Mutating a minibinder against a CopY family regulator

The target is a CopY family transcriptional regulator from Nocardiopsis, possibly just one domain of it: MAKFGELEAAIMRSVWAGSEPMRVRDVVDDLQRERDIAFNTVQTVMDILFRKGWLKRAKEGRAYRYWAAASQEDYATKLVEEALESAPDQAAVLSRLITQLPEDELSGLRAALNDAKRREGMT

The starting minibinder: GLTREDIEEIEYMIENASRYLPPEYRYRIVNRLLRKAETPEEKDEVADLGEELYEAQLKAWEASQ

In silico complex, binder last:
């Protein structure tokens, strides 16, 4: 399952929020605004996330800079897909989610569905 | 602030990582030097050296298999 543990999730949120690839120190500085956490702990978990394929990295100077292999939206899509696979009635779950969307998101979804239908409907 | 001896100590561990394989060696020195660092430049230097030590420890561990 693609679900992160608490610290992994916090690190991924920090990396996803960054506008540029991040050093371990950058993530530590970000997380320490809200919690007491050691540099070495963040370093170890970022390496684990890299080895699991959730982060990519490149060496710039003496340190690695990390970025997410997939967008936060891509990750959220995977979680939804996994939840739907385990649901007894996928259509019911989707219907409930759709009816709870803000109007602007619902309008965008309707437009996307209409576009997909036009491309498919060659009648 | 960081002294020359502080930097030489962590550099020695990097160069001799096969003698310092337990991660606790890295934890102790990196934590101590980060507390001692006073400027952003010193903190960056310790973080960079800590990353180098981590990689050196991993390479030495893999070589010891």
């Amino acid at each position: 399952m693609a679900k992160f543990g608490e610290l992994e999730a916090a690190i991924m949120r920090s990396v996803w929020a960054g506008s540029e690839p991040m050093r371990v120190r950058d993530v530590v500085d970000d997380l320490q605004r809200e919690r007491d956490i050691a540099f070495n702990t963040v370093q170890t978990v970022m390496d684990i996330l890299f080895r699991k394929g959730w982060l990519k990295r490149a060496k710039e100077g003496r340190a690695y800079r990390y970025w997410a292999a997939a967008s936060q939206e891509d990750y959220a899509t995977k979680l939804v897909e996994e939840a739907l696979e385990s649901a007894p009635d996928q259509a019911a779950v989707l219907s409930r989610l759709i009816t709870q969307l803000p109007e602007d998101e619902l309008s965008g979804l309707r437009a996307a569905l209409n576009d997909a239908k036009r491309r498919e409907g060659m009648t | 602030g960081l002294t020359r001896e502080d930097i030489e100590e962590i550099e020695y561990m990097i160069e001799n990582a096969s003698r310092y394989l337990p991660p606790e060696y890295r934890y102790r020195i990196v934590n101590r030097l980060l507390r001692k660092a006073e400027t952003p430049e010193e903190k960056d230097e310790v973080a960079d050296l800590g990353e180098e030590l981590y990689e050196a420890q991993l390479k030495a561990w893999e070589a010891s298999q």

All structures here were modelled, and every effect on binding is a prediction drawn from them rather than a measurement.

The first variant changed leucine 49 to methionine and leucine 58 to tyrosine, both in the binder's third helix. Bearing these mutations, it was predicted to bind more strongly and became the working design. Leu58 had only grazed the target's Asp47 and Arg51, whereas Tyr58 lay against Arg51, and the binder's Tyr54 gained contact with target Thr44. Position 49 stayed peripheral. Aromatic rings suit arginine's flat end, though neither mutation was tested alone.

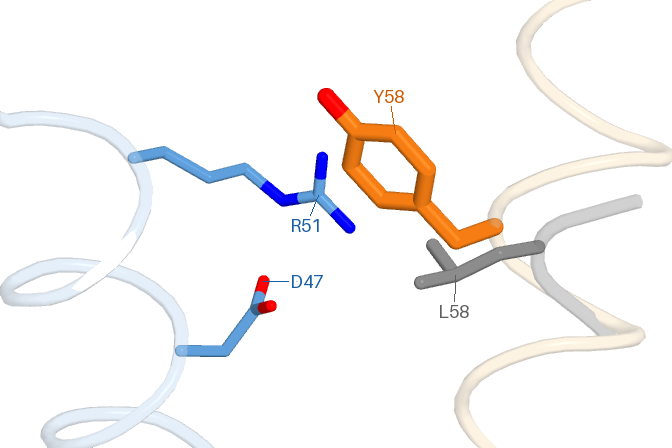
Leucine 58 to tyrosine near target Asp47 and Arg51, with the old side chain gray, the new one orange and target residues blue. Dashes in these pictures mark polar contacts in a single prediction; some don't hold up in repeat predictions, and the text doesn't count them.

Following mutation of tyrosine 27 to threonine, in the second helix, predicted binding was weaker. The tyrosine had rested against target Asn40, which the shorter threonine hardly reached. A new hydrogen bond from the binder's Arg26 to Asn40 apparently did not compensate.

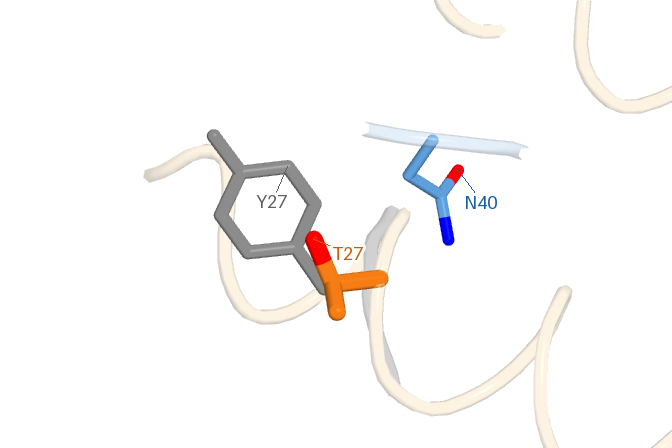
Tyrosine 27 to threonine, beside target Asn40.

Grafting tyrosine 27 to glutamate and tyrosine 58 to phenylalanine onto the working design left its modelled grip about the same, and neither was kept. Glu27 stayed against target Asn40 and added a backbone hydrogen bond, while Phe58 still met target Arg51. Reach may matter more than aromaticity at position 27.

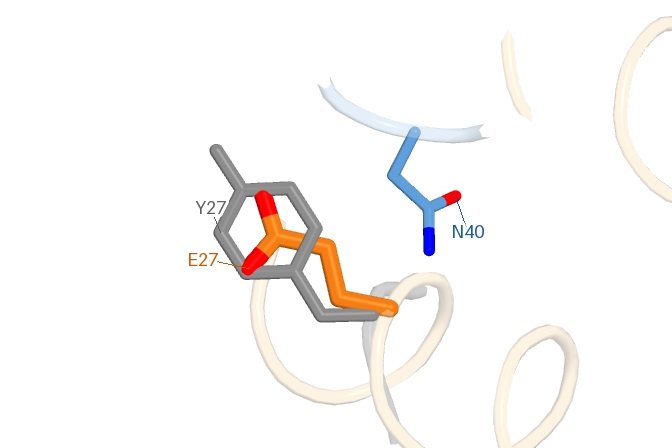
Tyrosine 27 to glutamate, beside target Asn40.

With alanine 47 changed to tyrosine, the binder was expected to bind less strongly. Both side chains contacted target Arg25 and Phe39, but the ring probably jostled its neighbors. Although the binder's Asp48 gained a salt bridge to Arg25, its Leu34 lost Phe39 and its Asp44 lost a salt bridge to target Arg23.

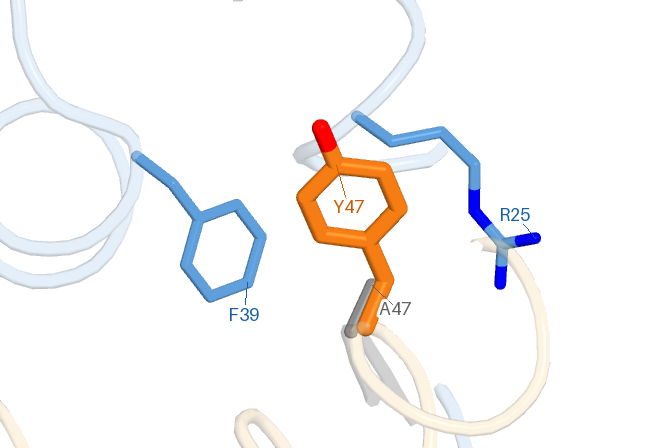
Alanine 47 to tyrosine, with target Arg25 and Phe39.

After lysine 43 was mutated to leucine, predicted binding fell sharply, and the binder could no longer be placed reliably on the target. Lys43 had merely brushed target Arg25, so its contacts do not explain the drop.

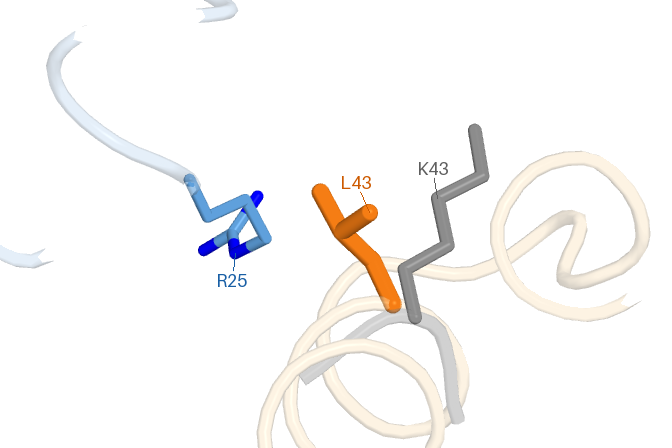
Lysine 43 to leucine near target Arg25, with the variant laid onto the earlier design's pose.

Introducing glycine 50 to alanine improved the computed grip, and the mutation was kept. Glycine had scarcely met target Gln43. Alanine made a backbone hydrogen bond to it and nestled against target Phe39, although the binder's Val30 lost touch with that ring and its Lys43 came close to target Arg25. The methyl group plausibly filled a small gap while steadying the third helix.

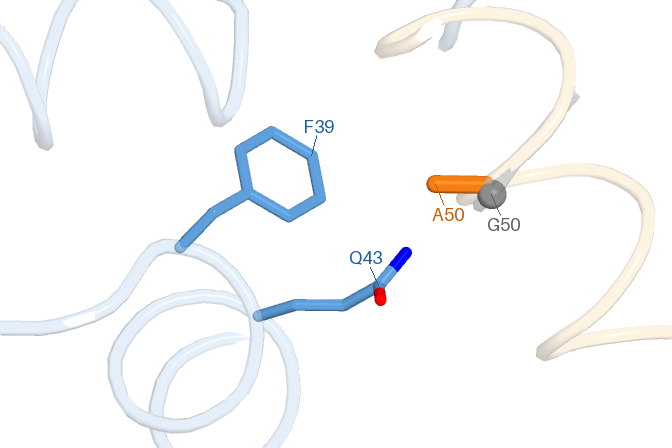
Glycine 50 to alanine, with target Phe39 and Gln43.

Carrying leucine 34 to isoleucine, the binder had roughly unchanged predicted affinity, so leucine stayed. Both isomers offered target Phe39 a hydrophobic surface, and the position of the branch seemed unimportant.

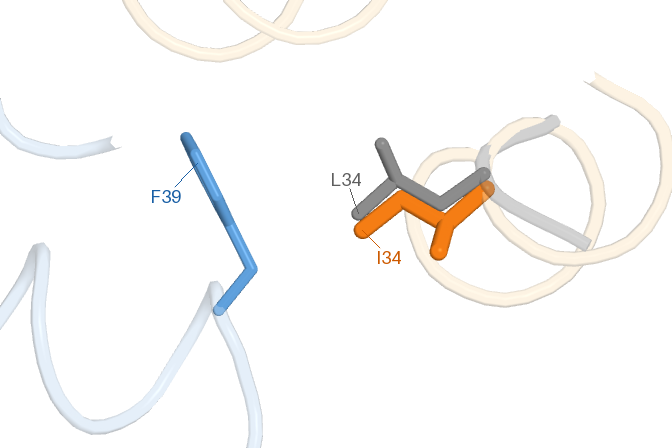
Leucine 34 to isoleucine, beside target Phe39.

Following aspartate 44 to tyrosine and glutamate 52 to phenylalanine, modelled binding was far weaker, with no dependable docking arrangement. Asp44 had formed a salt bridge with target Arg23, and Glu52 with target Arg62. Neutral rings cannot replace that charge pairing, though the loss cannot be assigned to either mutation alone.

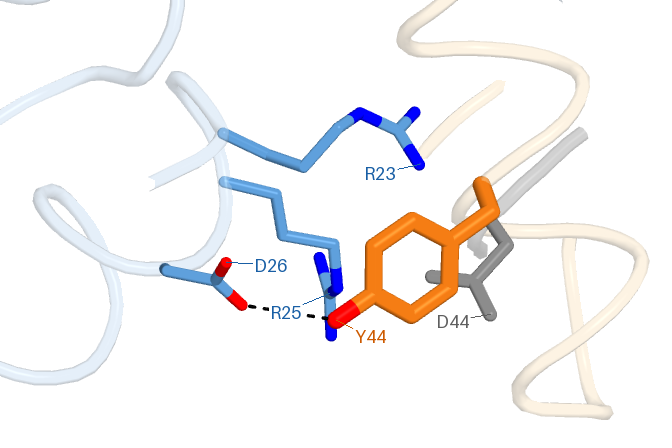
Aspartate 44 to tyrosine, with target Arg23, Arg25 and Asp26.

Adding valine 30 to isoleucine and glutamate 55 to lysine greatly loosened the predicted grip and left the binder's placement uncertain. Val30 had sat against target Asn40, and Glu55 had paired with target Arg57. Charge repulsion from the lysine is one possible cause, and crowding by the isoleucine is another.

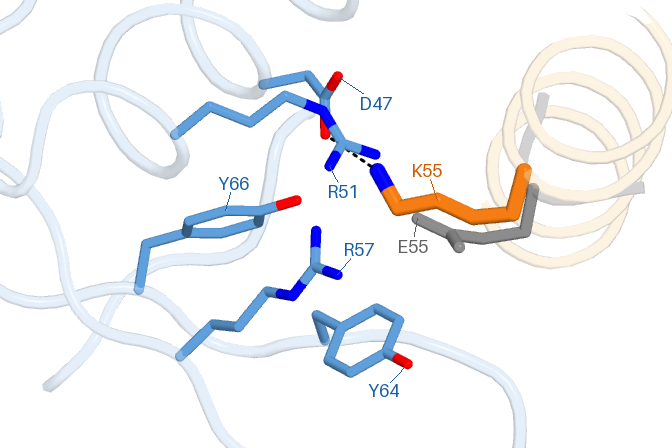
Glutamate 55 to lysine, with target Asp47, Arg51, Arg57, Tyr64 and Tyr66.

Bearing glutamate 52 to aspartate, the binder was predicted to bind less strongly. Yet Asp52 retained the salt bridge to target Arg62 and added one to target Lys59. The contacts do not account for this result, although aspartate is generally less comfortable in a helix than glutamate.

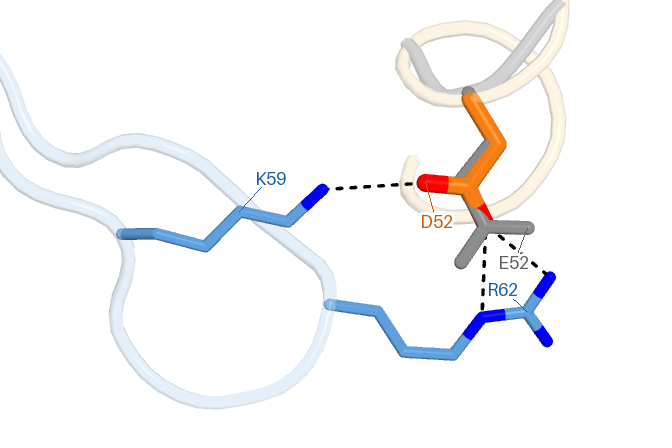
Glutamate 52 to aspartate, with target Lys59 and Arg62.

Following lysine 43 to histidine and glutamate 52 to tryptophan, expected binding was much weaker. His43 still touched target Arg25 without lysine's like charge, while Trp52 leaned on target Arg62 in place of a salt bridge. Losing that bridge may have hurt, but the earlier leucine variant suggested position 43 was sensitive too.

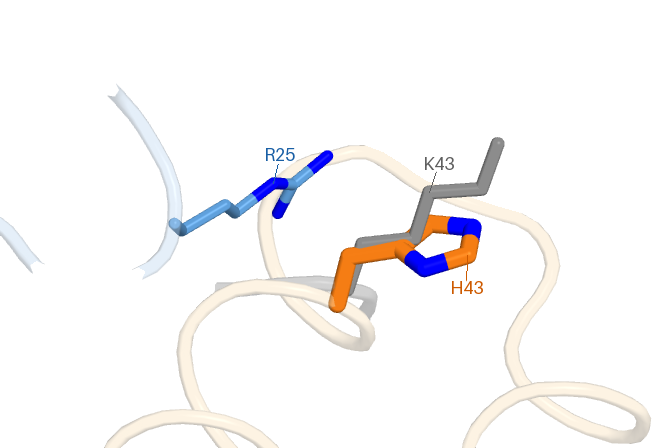
Lysine 43 to histidine, beside target Arg25.

Putting valine 30 to alanine into the working design severely weakened its modelled hold. Alanine barely reached target Asn40, and the binder's Glu51 lost its hydrogen bond to the backbone of target Tyr64. New contacts with target Arg62 and Gln43 appeared elsewhere, suggesting that valine's bulk had helped set how the binder sat.

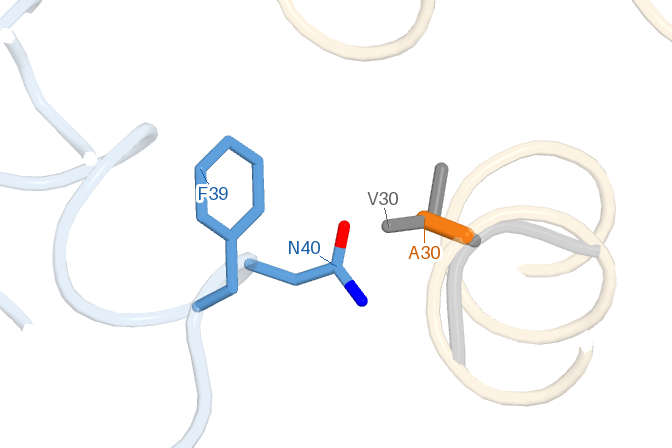
Valine 30 to alanine, with target Phe39 and Asn40.

With glutamate 51 changed to leucine, the binder had far lower predicted affinity and no trustworthy position on the target. Glu51 had fitted against target Val24 and Ala63 while hydrogen bonding to the backbone of target Tyr64. Leucine cannot accept that bond, which probably served as an anchor.

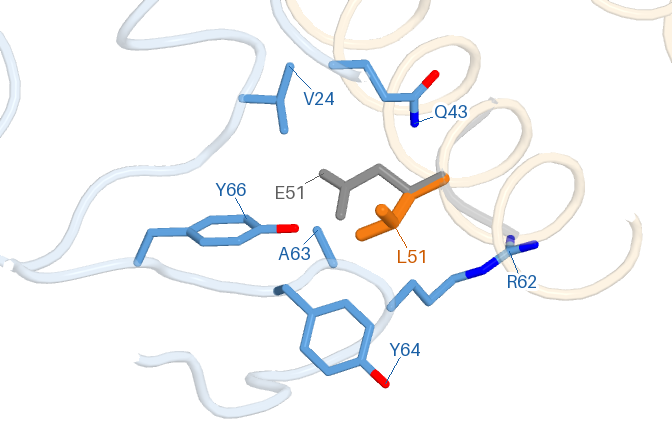
Glutamate 51 to leucine, laid onto the earlier design's pose, with target Val24, Gln43, Arg62, Ala63, Tyr64 and Tyr66.

Following asparagine 31 to serine, computed binding was weaker. Serine preserved the hydrogen bond to target Asn40, and the binder's Tyr27 gained a backbone bond to the same residue, so the contacts offer no clear reason.

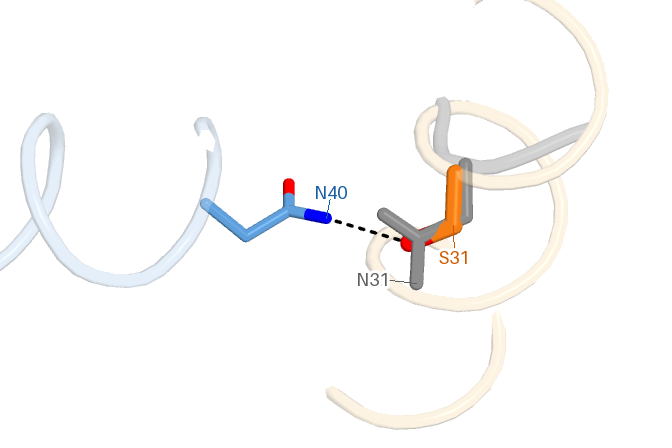
Asparagine 31 to serine, beside target Asn40.

Grafting on alanine 50 to aspartate drastically loosened the predicted grip, and no convincing complex emerged. Alanine had tucked in by target Phe39 and Gln43. A larger, charged group was likely hard to bury against that aromatic ring.

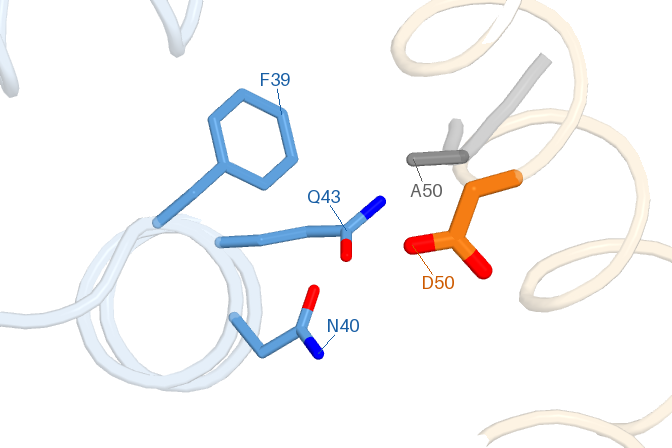
Alanine 50 to aspartate, with target Phe39, Asn40 and Gln43.

Bearing lysine 43 to arginine, the binder was expected to bind more strongly, and this became the working design. Lysine had pressed close to the similarly charged target Arg25, whereas arginine made no lasting target contact. The binder's Asp44 traded its salt bridge with target Arg23 for a backbone hydrogen bond to Arg25. Its Glu45 paired with target Arg62 and its Tyr27 hydrogen bonded to target Asn40, while its Glu55 lost target Arg57. Since leucine had fared poorly, easing repulsion seems only part of the story, and a long basic side chain may support the binder itself.

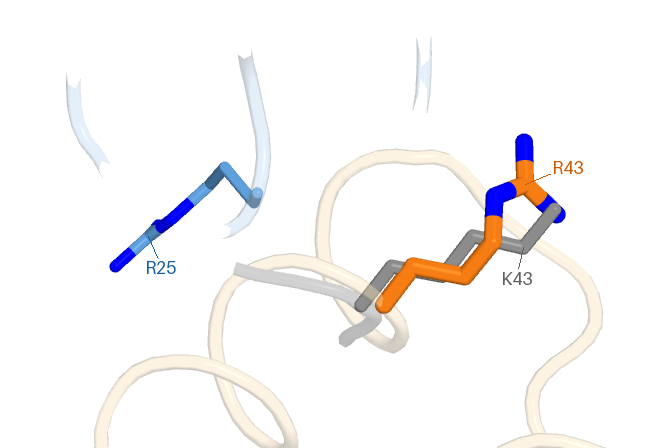
Lysine 43 to arginine, near target Arg25.

Following asparagine 31 to aspartate together with alanine 47 to tyrosine, predicted binding was stronger, and both mutations were kept. Asp31 gave up the hydrogen bond to target Asn40, Tyr47 lay against target Arg25 and Phe39 as alanine had, and the binder's Asp44 lost its backbone bond to Arg25. The contacts do not explain the gain. Tyr47 alone had been unfavorable earlier, so Asp31 or the since-acquired Ala50 and Arg43 may have changed what the site could accommodate.

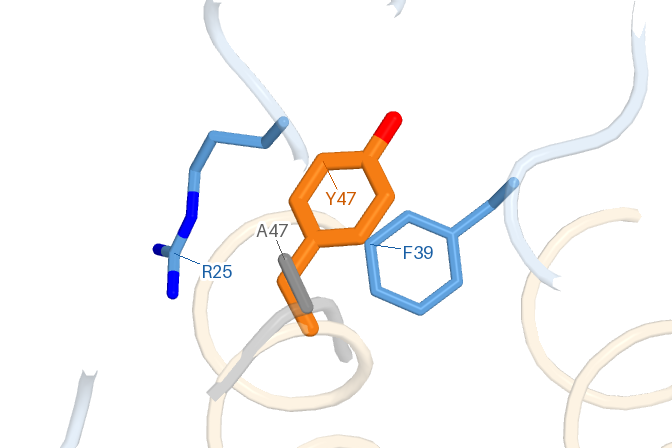
Alanine 47 to tyrosine, with target Arg25 and Phe39.

Adding aspartate 48 to glutamate and tyrosine 58 to arginine greatly weakened the modelled grip. Glu48 still touched target Arg62 but lost aspartate's salt bridges to it and to target Arg25. Arg58 gave up tyrosine's hydrogen bond to target Arg51 and brought positive charge near both Arg51 and target Arg57. The binder's Tyr27 and Val30 also lost interactions with target Asn40. Either mutation could have been responsible.

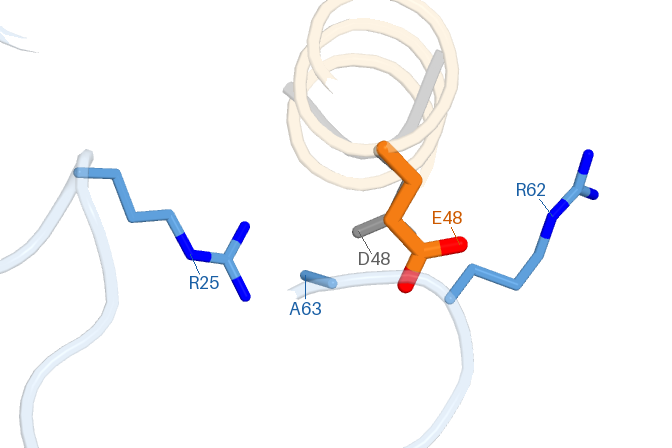
Aspartate 48 to glutamate, with target Arg25, Arg62 and Ala63.

The best design overall carried Asp31, Arg43, Tyr47, Met49, Ala50 and Tyr58. It was predicted to bind far better than the starting minibinder, with a confidently modelled interface.

Its sequence: GLTREDIEEIEYMIENASRYLPPEYRYRIVDRLLRKAETPEERDEVYDMAEELYEAQYKAWEASQ

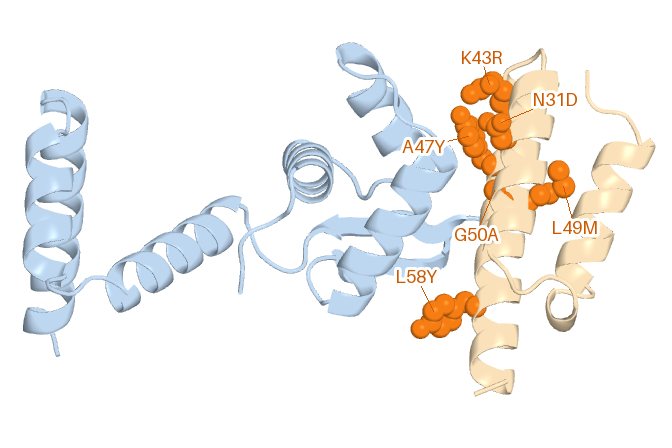
The final complex, with the target pale blue, the binder pale orange and side chains that differ from the start as orange spheres.

For this target, the predictions favor an acidic third helix facing a basic surface. In the final model, the binder's Asp44, Glu45, Asp48 and Glu52 paired with target Arg25 or Arg62, and its Glu55 with target Lys59. Position 51 appears to need a hydrogen bond acceptor that reaches the backbone of target Tyr64. Aromatic rings suit binder positions 54, against target Gln43 and Asp47, and 58, against target Arg51.

Around target Phe39 and Asn40, the predictions favor a close fit: alanine at binder position 50, valine at 30 and a long side chain at 27, with tyrosine at 47 only in the right company. Arginine is preferred at binder position 43 despite making no steady contact. They argue against shrinking positions 27, 30 or 31, burying a charge at 50, and putting leucine at 43 or 51. With less certainty, because those mutations came in pairs, they also discourage replacing the acids with rings or pointing new positive charges at the target's arginines.